User: The target is a thioesterase domain-containing protein from Bacillales, possibly just one domain of it: MSLIEKYEAIPYWKLIGIKVGSLEENSARIQLKIHDDLLNGNNILHGGVVTTFLDAVMGINLKLNIGEANYATISLTTQFLKAVKQGETIYATAERVHTGRSIASMEGRIFNQNGDLIGVGLGSFKISQPK

The starting binder is a nanobody: EVQLVESGGGLVQAGGSLRLSCAASGSISNVLVMRWYRQAPGKQRELVASINILGSTNYVDSVKGRFTISRDNAENTLYLQMNSLKPEDTAVYYCWDLRLTPRGSEYWGQGTQVTVSS

Modelled complex:
């Protein structure tokens, strides 16, 4: 099973429809085509899905840089900058902006298919060594 | 470092054609959006055409039907085919791309002059 297939088989990724768009040695980009099950009552992309997408992109990018270590989300802050409609596709990337002994801070950015910035997030993750 | 290098500009009579090229120093397969902008003397830089990673294109109204944007991922090159050129198309044309990297994803070319004489 390819690394891409492994991530795309994560149950919540499957449920939402998140795909890996690019996977390089030290970075990953993810994407999501917005179907109607992801909308809120105003027929725009649900804010919870935006936050989920940020958590996903931060997590995969953190994992690529911590090897065998495990991680868990501690906190995640989302800024909603532009509404997204059904049929659009969104893309995200993330970077680590600070590393303590066992806590990493990540920044994530989401763009639509036209390059508009639709969301930004900051997250904190606990890193724990295996065994 | 990403480099974008435009070529194909020059002097052409009204009604003529030019094809602009923008060669990228690396793969463009995963570039999110590529665009052509232009700037005429004394004017603000304006969007001319865009093509996204899905292949969808958009054009400013003044060039629709005359200009065609395309990308060749195998050659890492963006093109602008410009037909039925008019004097008002005279400008410096810039290539631009958006790559999703942690620290800044916009890259600009140096520009190529297009001059359309009447």
């Amino acid at each position: 099973m390819s690394l891409i297939e492994k991530y795309e088989a994560i149950p919540y990724w499957k449920l939402i429809g998140i795909k890996v768009g690019s996977l390089e040695e030290n970075s990953a980009r993810i994407q999501l085509k917005i179907h109607d099950d992801l909308l809120n009552g105003n027929n725009i992309l649900h804010g919870g899905v935006v936050t989920t997408f940020l958590d996903a992109v931060m997590g995969i990018n953190l994992k690529l840089n911590i090897g065998e270590a495990n991680y868990a989300t501690i906190s995640l802050t989302t800024q909603f900058l532009k509404a997204v409609k059904q049929g659009e596709t969104i893309y995200a990337t993330a970077e680590r902006v600070h590393t303590g002994r066992s806590i990493a801070s990540m920044e994530g950015r989401i763009f639509n298919q036209n390059g508009d910035l639709i969301g930004v997030g900051l997250g904190s993750f606990k890193i724990s060594q295996p065994k | 470092e990403v480099q974008l290098v435009e070529s194909g500009g020059g002097l052409v009579q009204a009604g003529g054609s030019l094809r602009l090229s923008c060669a990228a120093s690396g793969s463009i397969s995963n570039v999110l959006v590529m665009r052509w902008y232009r700037q005429a003397p004394g004017k603000q830089r304006e969007l001319v055409a865009s093509i996204n990673i899905l292949g969808s294109t958009n054009y400013v109204d003044s060039v629709k039907g005359r200009f065609t944007i395309s990308r060749d991922n195998a050659e890492n090159t963006l093109y602008l085919q410009m037909n039925s050129l008019k004097p008002e198309d005279t400008a410096v044309y810039y290539c631009w791309d958006l790559r999703l990297t942690p620290r800044g994803s916009e890259y600009w070319g140096q520009g190529t002059q297009v001059t359309v004489s009447s």

Where does it sit?

Advisor: It lies across a patch of target strands bearing Arg29, Tyr91, Thr93 and Phe111, and a neighboring loop that includes Asn114 and Gly115. Numbering runs sequentially along each chain, without an antibody scheme. All structures and binding effects here are computed predictions, with no experimental measurements behind them.

User: Call the best design so far the template, and take each mutant as a change to it. What happens with L54I plus P102D?

Advisor: This mutant ranks lower. In the template, Leu54 in CDR2 only grazes the target's Tyr91, and Pro102 in CDR3 only grazes its Glu95. The mutant has no reliable predicted pose. An aspartate near Glu95 could bring charge repulsion, but neither mutation is tested alone.

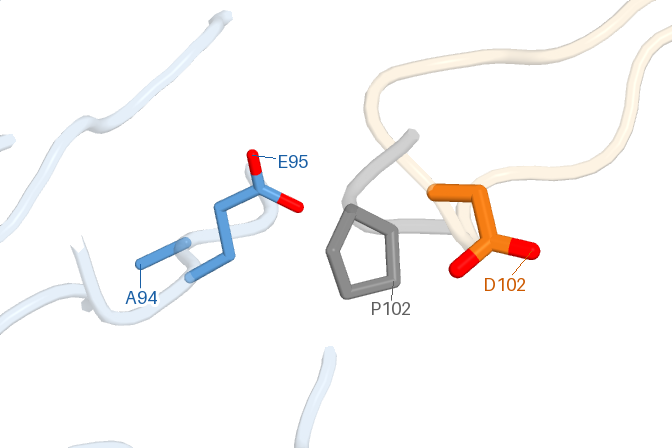
P102D near target Ala94 and Glu95, with the old side chain gray, the new one orange and target residues blue. The close-ups each come from a single predicted structure, whose polar contacts are dashed; some don't hold up in repeat predictions, and the text doesn't count them.

User: What about L98P with L100G, both in CDR3?

Advisor: The pair ranks lower. The binder's Leu98 rests against the target's Gly115, while Leu100 nestles among its Arg29, Tyr91, Thr93 and Phe111. With both replaced, the binder cannot be placed confidently. Glycine offers no side chain and proline restricts the backbone, so lost packing and an altered loop are both plausible causes.

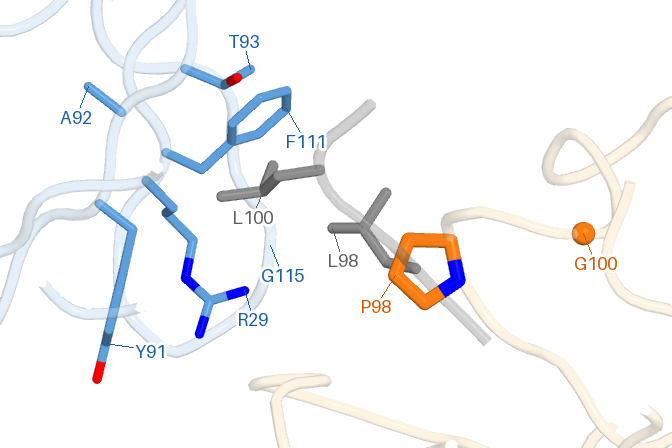
L100G and L98P laid onto the template's pose, with target Arg29, Tyr91, Thr93, Phe111 and Gly115.

User: And L32E together with L100N?

Advisor: That also ranks lower. Leu32 in CDR1 and Leu100 both lean on the target's Tyr91, and the polar replacements leave the binding mode uncertain. Covering an aromatic ring probably suits leucine better than groups that favor water, though the loss cannot be assigned to either position.

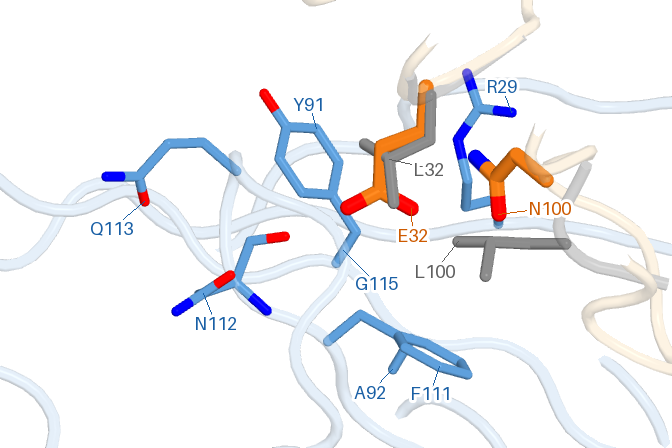
L100N and L32E laid onto the template's pose, with target Arg29, Tyr91 and Phe111.

User: How does R35V do on its own?

Advisor: It ranks below the template. The binder's Arg35, in CDR1, donates a hydrogen bond to the backbone of the target's Asn114. Valine is short and has no side-chain donor, and no dependable pose emerges. This suggests that the bond helps anchor the nanobody to the target loop.

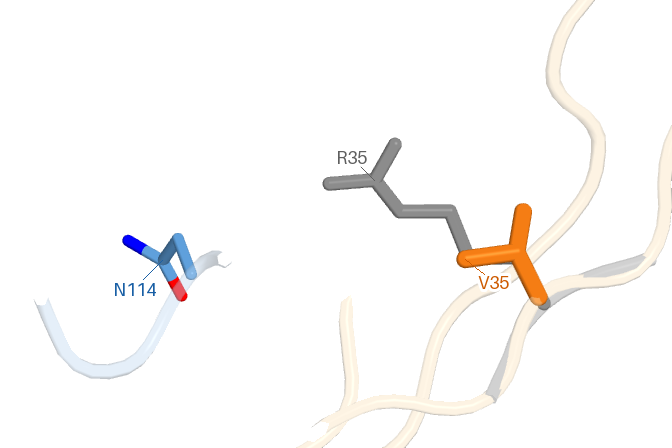
R35V laid onto the template's pose, beside target Asn114.

User: What does N52T do in CDR2?

Advisor: It lowers the ranking. Asn52 makes only glancing contact with the target's Gln113 and Asn114, yet with threonine the placement becomes doubtful. Such faint contacts do not explain the result; threonine's branched side chain may simply fit this spot less well.

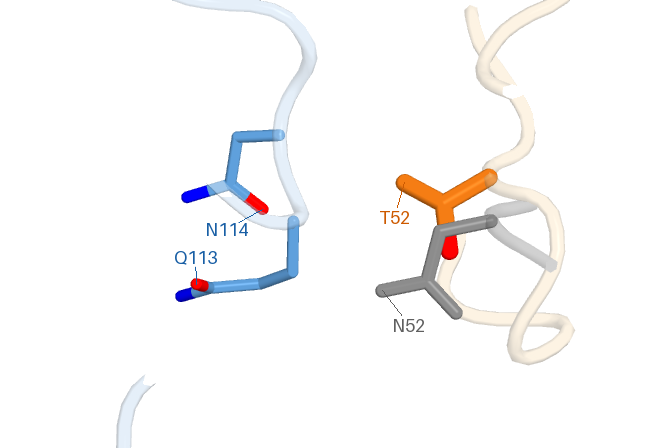
N52T beside target Gln113 and Asn114.

User: Suppose CDR3 takes P102Y and G104A.

Advisor: This mutant ranks higher and becomes the template. Where proline just brushed the target's Glu95, Tyr102 packs against it and hydrogen-bonds to the backbone of target Arg96. Gly104 had no lasting contact, whereas Ala104 sets its methyl group against the target's Phe111.

Backbone-level hydrogen bonds also appear, from the binder's Asn52 to the main chain of target Gln113, and from the main chain of its Thr101 to target Thr93. The binder seems to settle more closely overall, but the two mutations cannot be credited separately.

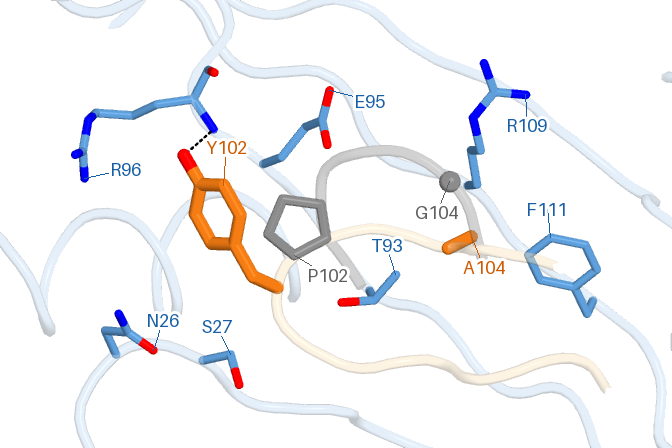
P102Y and G104A, with the old binder laid onto the new pose, near target Glu95, Arg96 and Phe111.

User: With those in place, how do N30D and L100A fare?

Advisor: Together they rank lower. Asn30 in CDR1 has a backbone hydrogen bond with the target's Arg29, and Leu100 still fills its niche by Arg29, Tyr91, Thr93 and Phe111. The mutant's pose is too uncertain to interpret. Alanine would probably leave that niche underfilled, although Asp30 may contribute too.

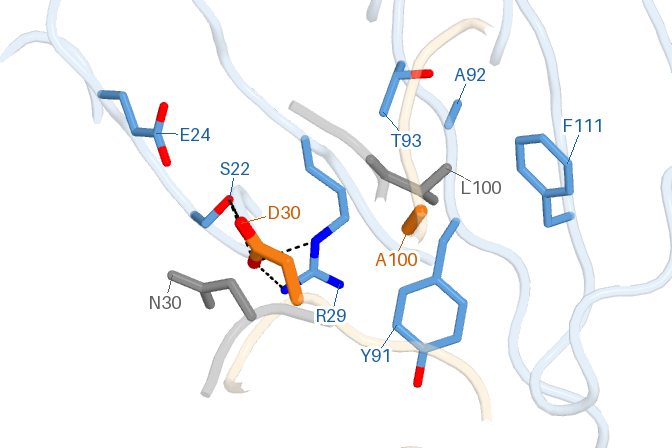
L100A and N30D with target Glu24, Arg29, Tyr91, Thr93 and Phe111.

User: What comes of I53E in CDR2?

Advisor: Glutamate ranks higher, so it is carried forward. Ile53 simply packed against the target's Tyr91. Glu53 hydrogen-bonds to that tyrosine and forms a salt bridge with the target's Arg29. The binder gives up Asn30's backbone bond to Arg29 and Leu100's packing on Thr93, but pairing a negative charge with the arginine apparently outweighs those losses.

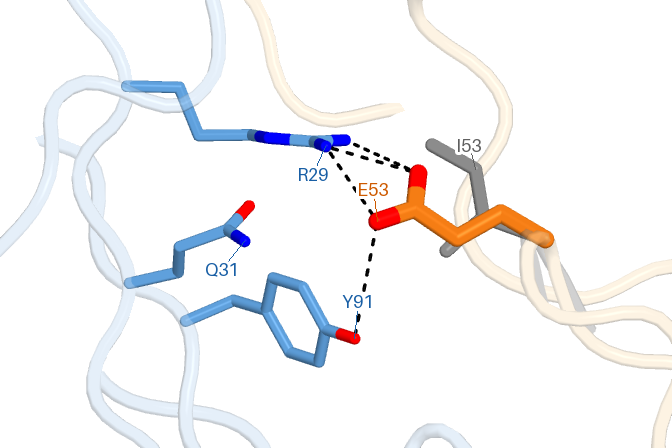
I53E with target Arg29, Gln31 and Tyr91.

User: How about T101I in CDR3?

Advisor: The mutant ranks lower. Thr101's backbone hydrogen bond to the target's Thr93 disappears, and Ile101 hardly reaches the target's Ser27. Other contacts form: the binder's Asn30 bonds to target Glu24, Leu100 regains Thr93, and Tyr102 packs against target Ser27. In this template the loop seems to shift without giving isoleucine a surface to cover.

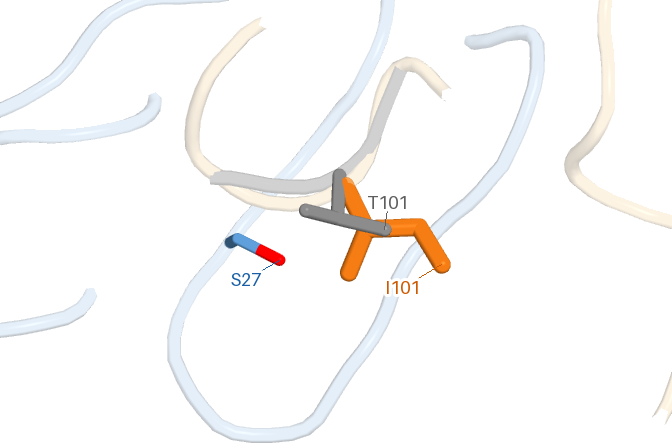
T101I beside target Ser27.

User: And V33N combined with L100R?

Advisor: That ranks far lower. Val33 in CDR1 packs against the target's Asn114, and Leu100 against its Arg29 and Phe111. No trustworthy pose remains after the change. Arginine would put a positive charge beside Arg29, and asparagine would replace a compact nonpolar contact, so either could be harmful.

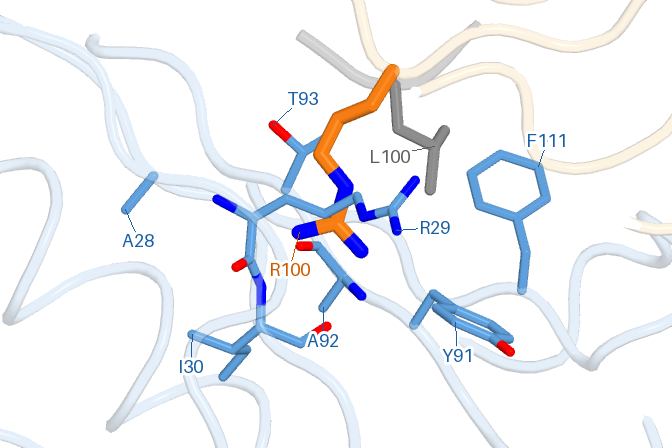
L100R laid onto the template's pose, with target Arg29, Tyr91, Thr93 and Phe111.

User: What is the effect of R103H?

Advisor: Histidine ranks lower. Arg103 in CDR3 lies along the target's Glu95 and forms a salt bridge with it, while His103 only skims Glu95 and Thr93. Being shorter and mostly neutral, histidine probably lacks both the reach and the charge for that pairing.

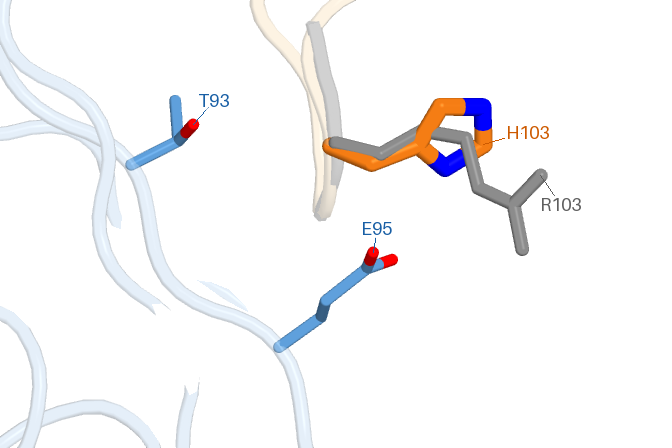
R103H with target Thr93 and Glu95.

User: Back in CDR2, what about L54E?

Advisor: It ranks higher and joins the template. Leucine and glutamate alike make only marginal contact with the target's Tyr91, so the contacts do not account for the gain. A charged side chain may suit a position left largely in water, but that is conjecture.

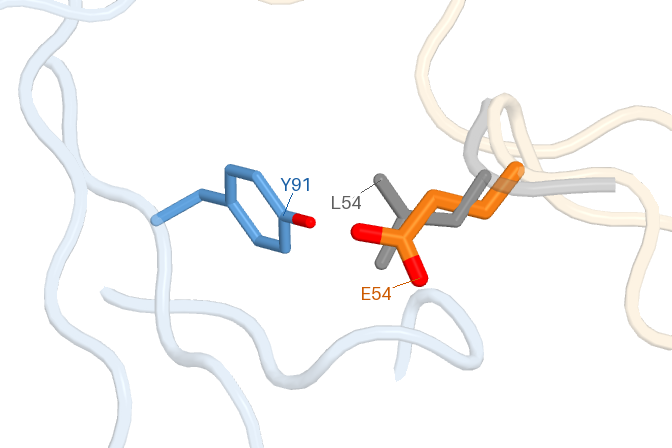
L54E beside target Tyr91.

User: How does R103Q compare with this template?

Advisor: It comes out lower in the ranking. Gln103 still packs against the target's Glu95, but arginine's salt bridge is gone. Taken with the histidine result, this suggests that touching Glu95 is not enough and that the positive charge matters.

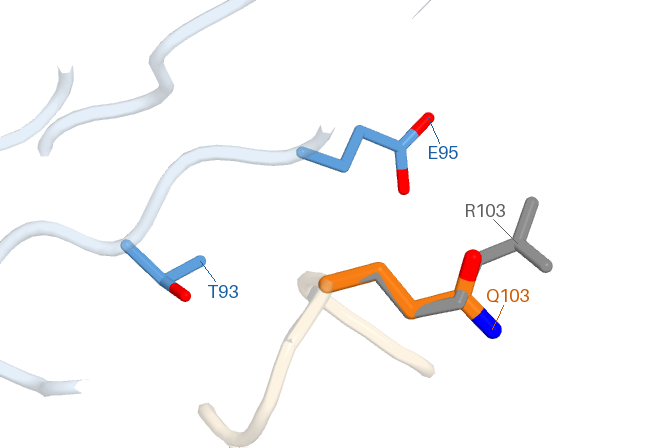
R103Q with target Thr93 and Glu95.

User: What happens with V33L?

Advisor: The mutant ranks far lower. Val33 now fits against both Asn114 and Gly115 of the target, whereas Leu33 keeps only Asn114. Nearby, the binder loses Arg35's salt bridge to target Asp116, Asn52's bond to the Gln113 backbone and Asn58's bond to Asn114. Tyr102 gains packing on target Glu95, which does not compensate. The longer side chain probably pushes the target loop away from its polar partners.

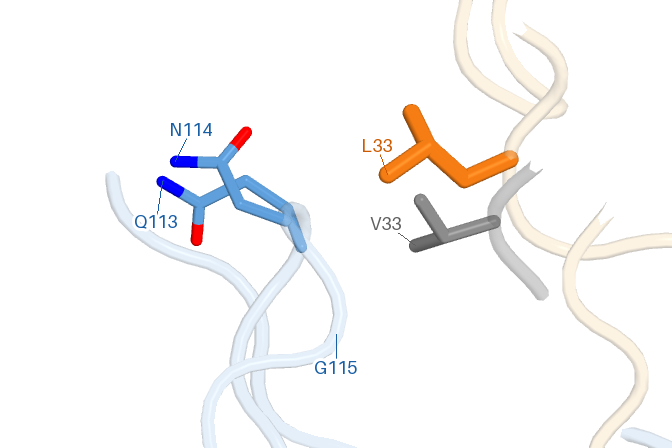
V33L with target Gln113, Asn114 and Gly115.

User: And E53W?

Advisor: Tryptophan ranks lower. Trp53 both packs against and hydrogen-bonds to the target's Tyr91, but Glu53's salt bridge to target Arg29 is lost. Since glutamate also outranks isoleucine here, charge pairing appears more valuable than covering the tyrosine.

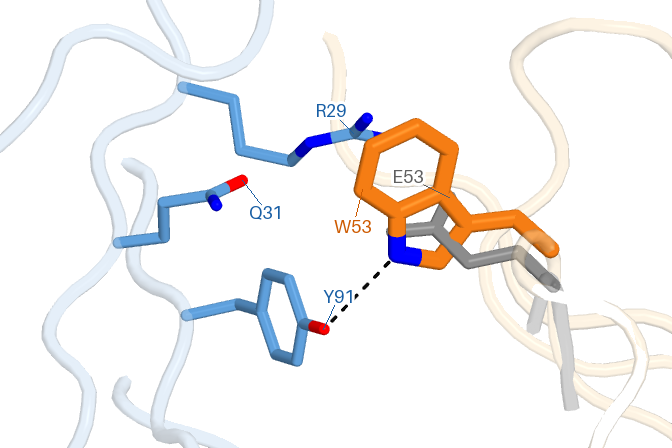
E53W with target Arg29, Gln31 and Tyr91.

User: What about T101I together with Y102P?

Advisor: This combination ranks higher and becomes the template. Ile101 gives up threonine's backbone bond to target Thr93 but now packs against the target's Glu24, Ser27, Ala28 and Arg29. Tyr102 was by this stage only brushing the target, while the restored Pro102 makes a backbone hydrogen bond with Ser27. The binder's Leu100 adds its own backbone bond to Thr93, although Val33 loses target Gly115 and Arg35 loses the bridge to Asp116.

T101I ranked lower beside Tyr102, so proline may shape the loop in a way that lets isoleucine reach the target. Y102P is not tested alone.

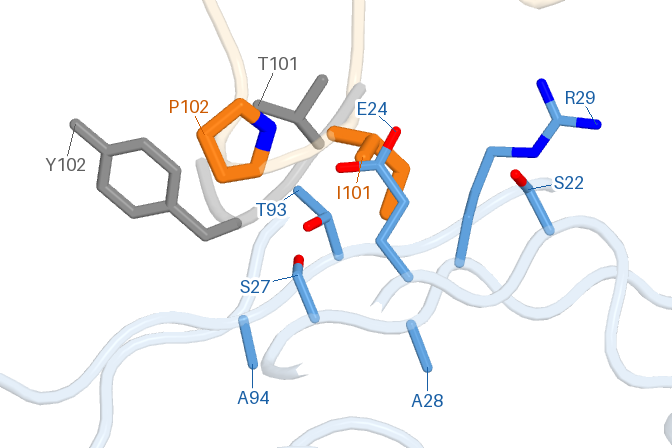
T101I and Y102P with target Glu24, Ser27, Ala28, Arg29 and Thr93.

User: Which design is best overall?

Advisor: The one just described, which ranks far higher than the start and has a confidently predicted interface. It carries I53E, L54E, T101I and G104A, with position 102 back to proline: EVQLVESGGGLVQAGGSLRLSCAASGSISNVLVMRWYRQAPGKQRELVASINEEGSTNYVDSVKGRFTISRDNAENTLYLQMNSLKPEDTAVYYCWDLRLIPRASEYWGQGTQVTVSS

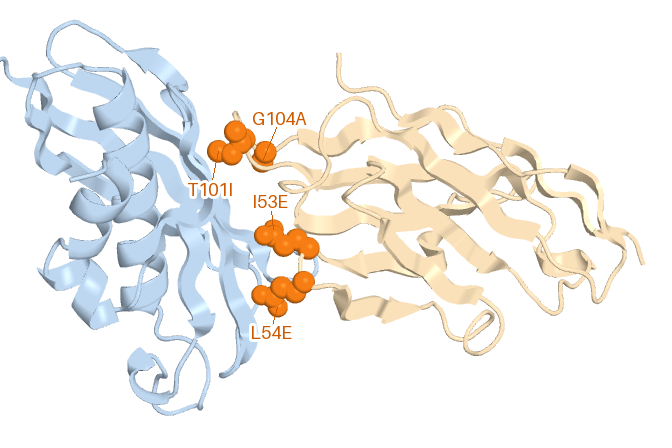
The whole final complex, with the target pale blue, the binder pale orange and side chains that differ from the start as orange spheres.

User: So what does this target want from a binder?

Advisor: The predictions favor a nonpolar center flanked by matched charges. The binder's Leu100 sits among the target's Arg29, Tyr91, Thr93 and Phe111, with Leu32 covering Tyr91 and Leu98 and Ala104 meeting Phe111. Every mutant that replaces Leu100 ranks lower, though each includes another mutation. On the flanks, the binder does best with Glu53 facing target Arg29 and Arg103 facing target Glu95.

At the target's Gln113 to Gly115 loop, the predictions favor a compact Val33, with Arg35 and Asn52 bonding to the loop's backbone. In CDR3, Ile101 is favored when Pro102 follows it. Glu54 is preferred to leucine, for reasons the contacts leave open.

The changes to avoid are a longer side chain at binder position 33, loss of charge at 53 or 103, replacing the hydrogen-bonding side chains at 35 and 52, and probably a small, polar or charged residue at 100.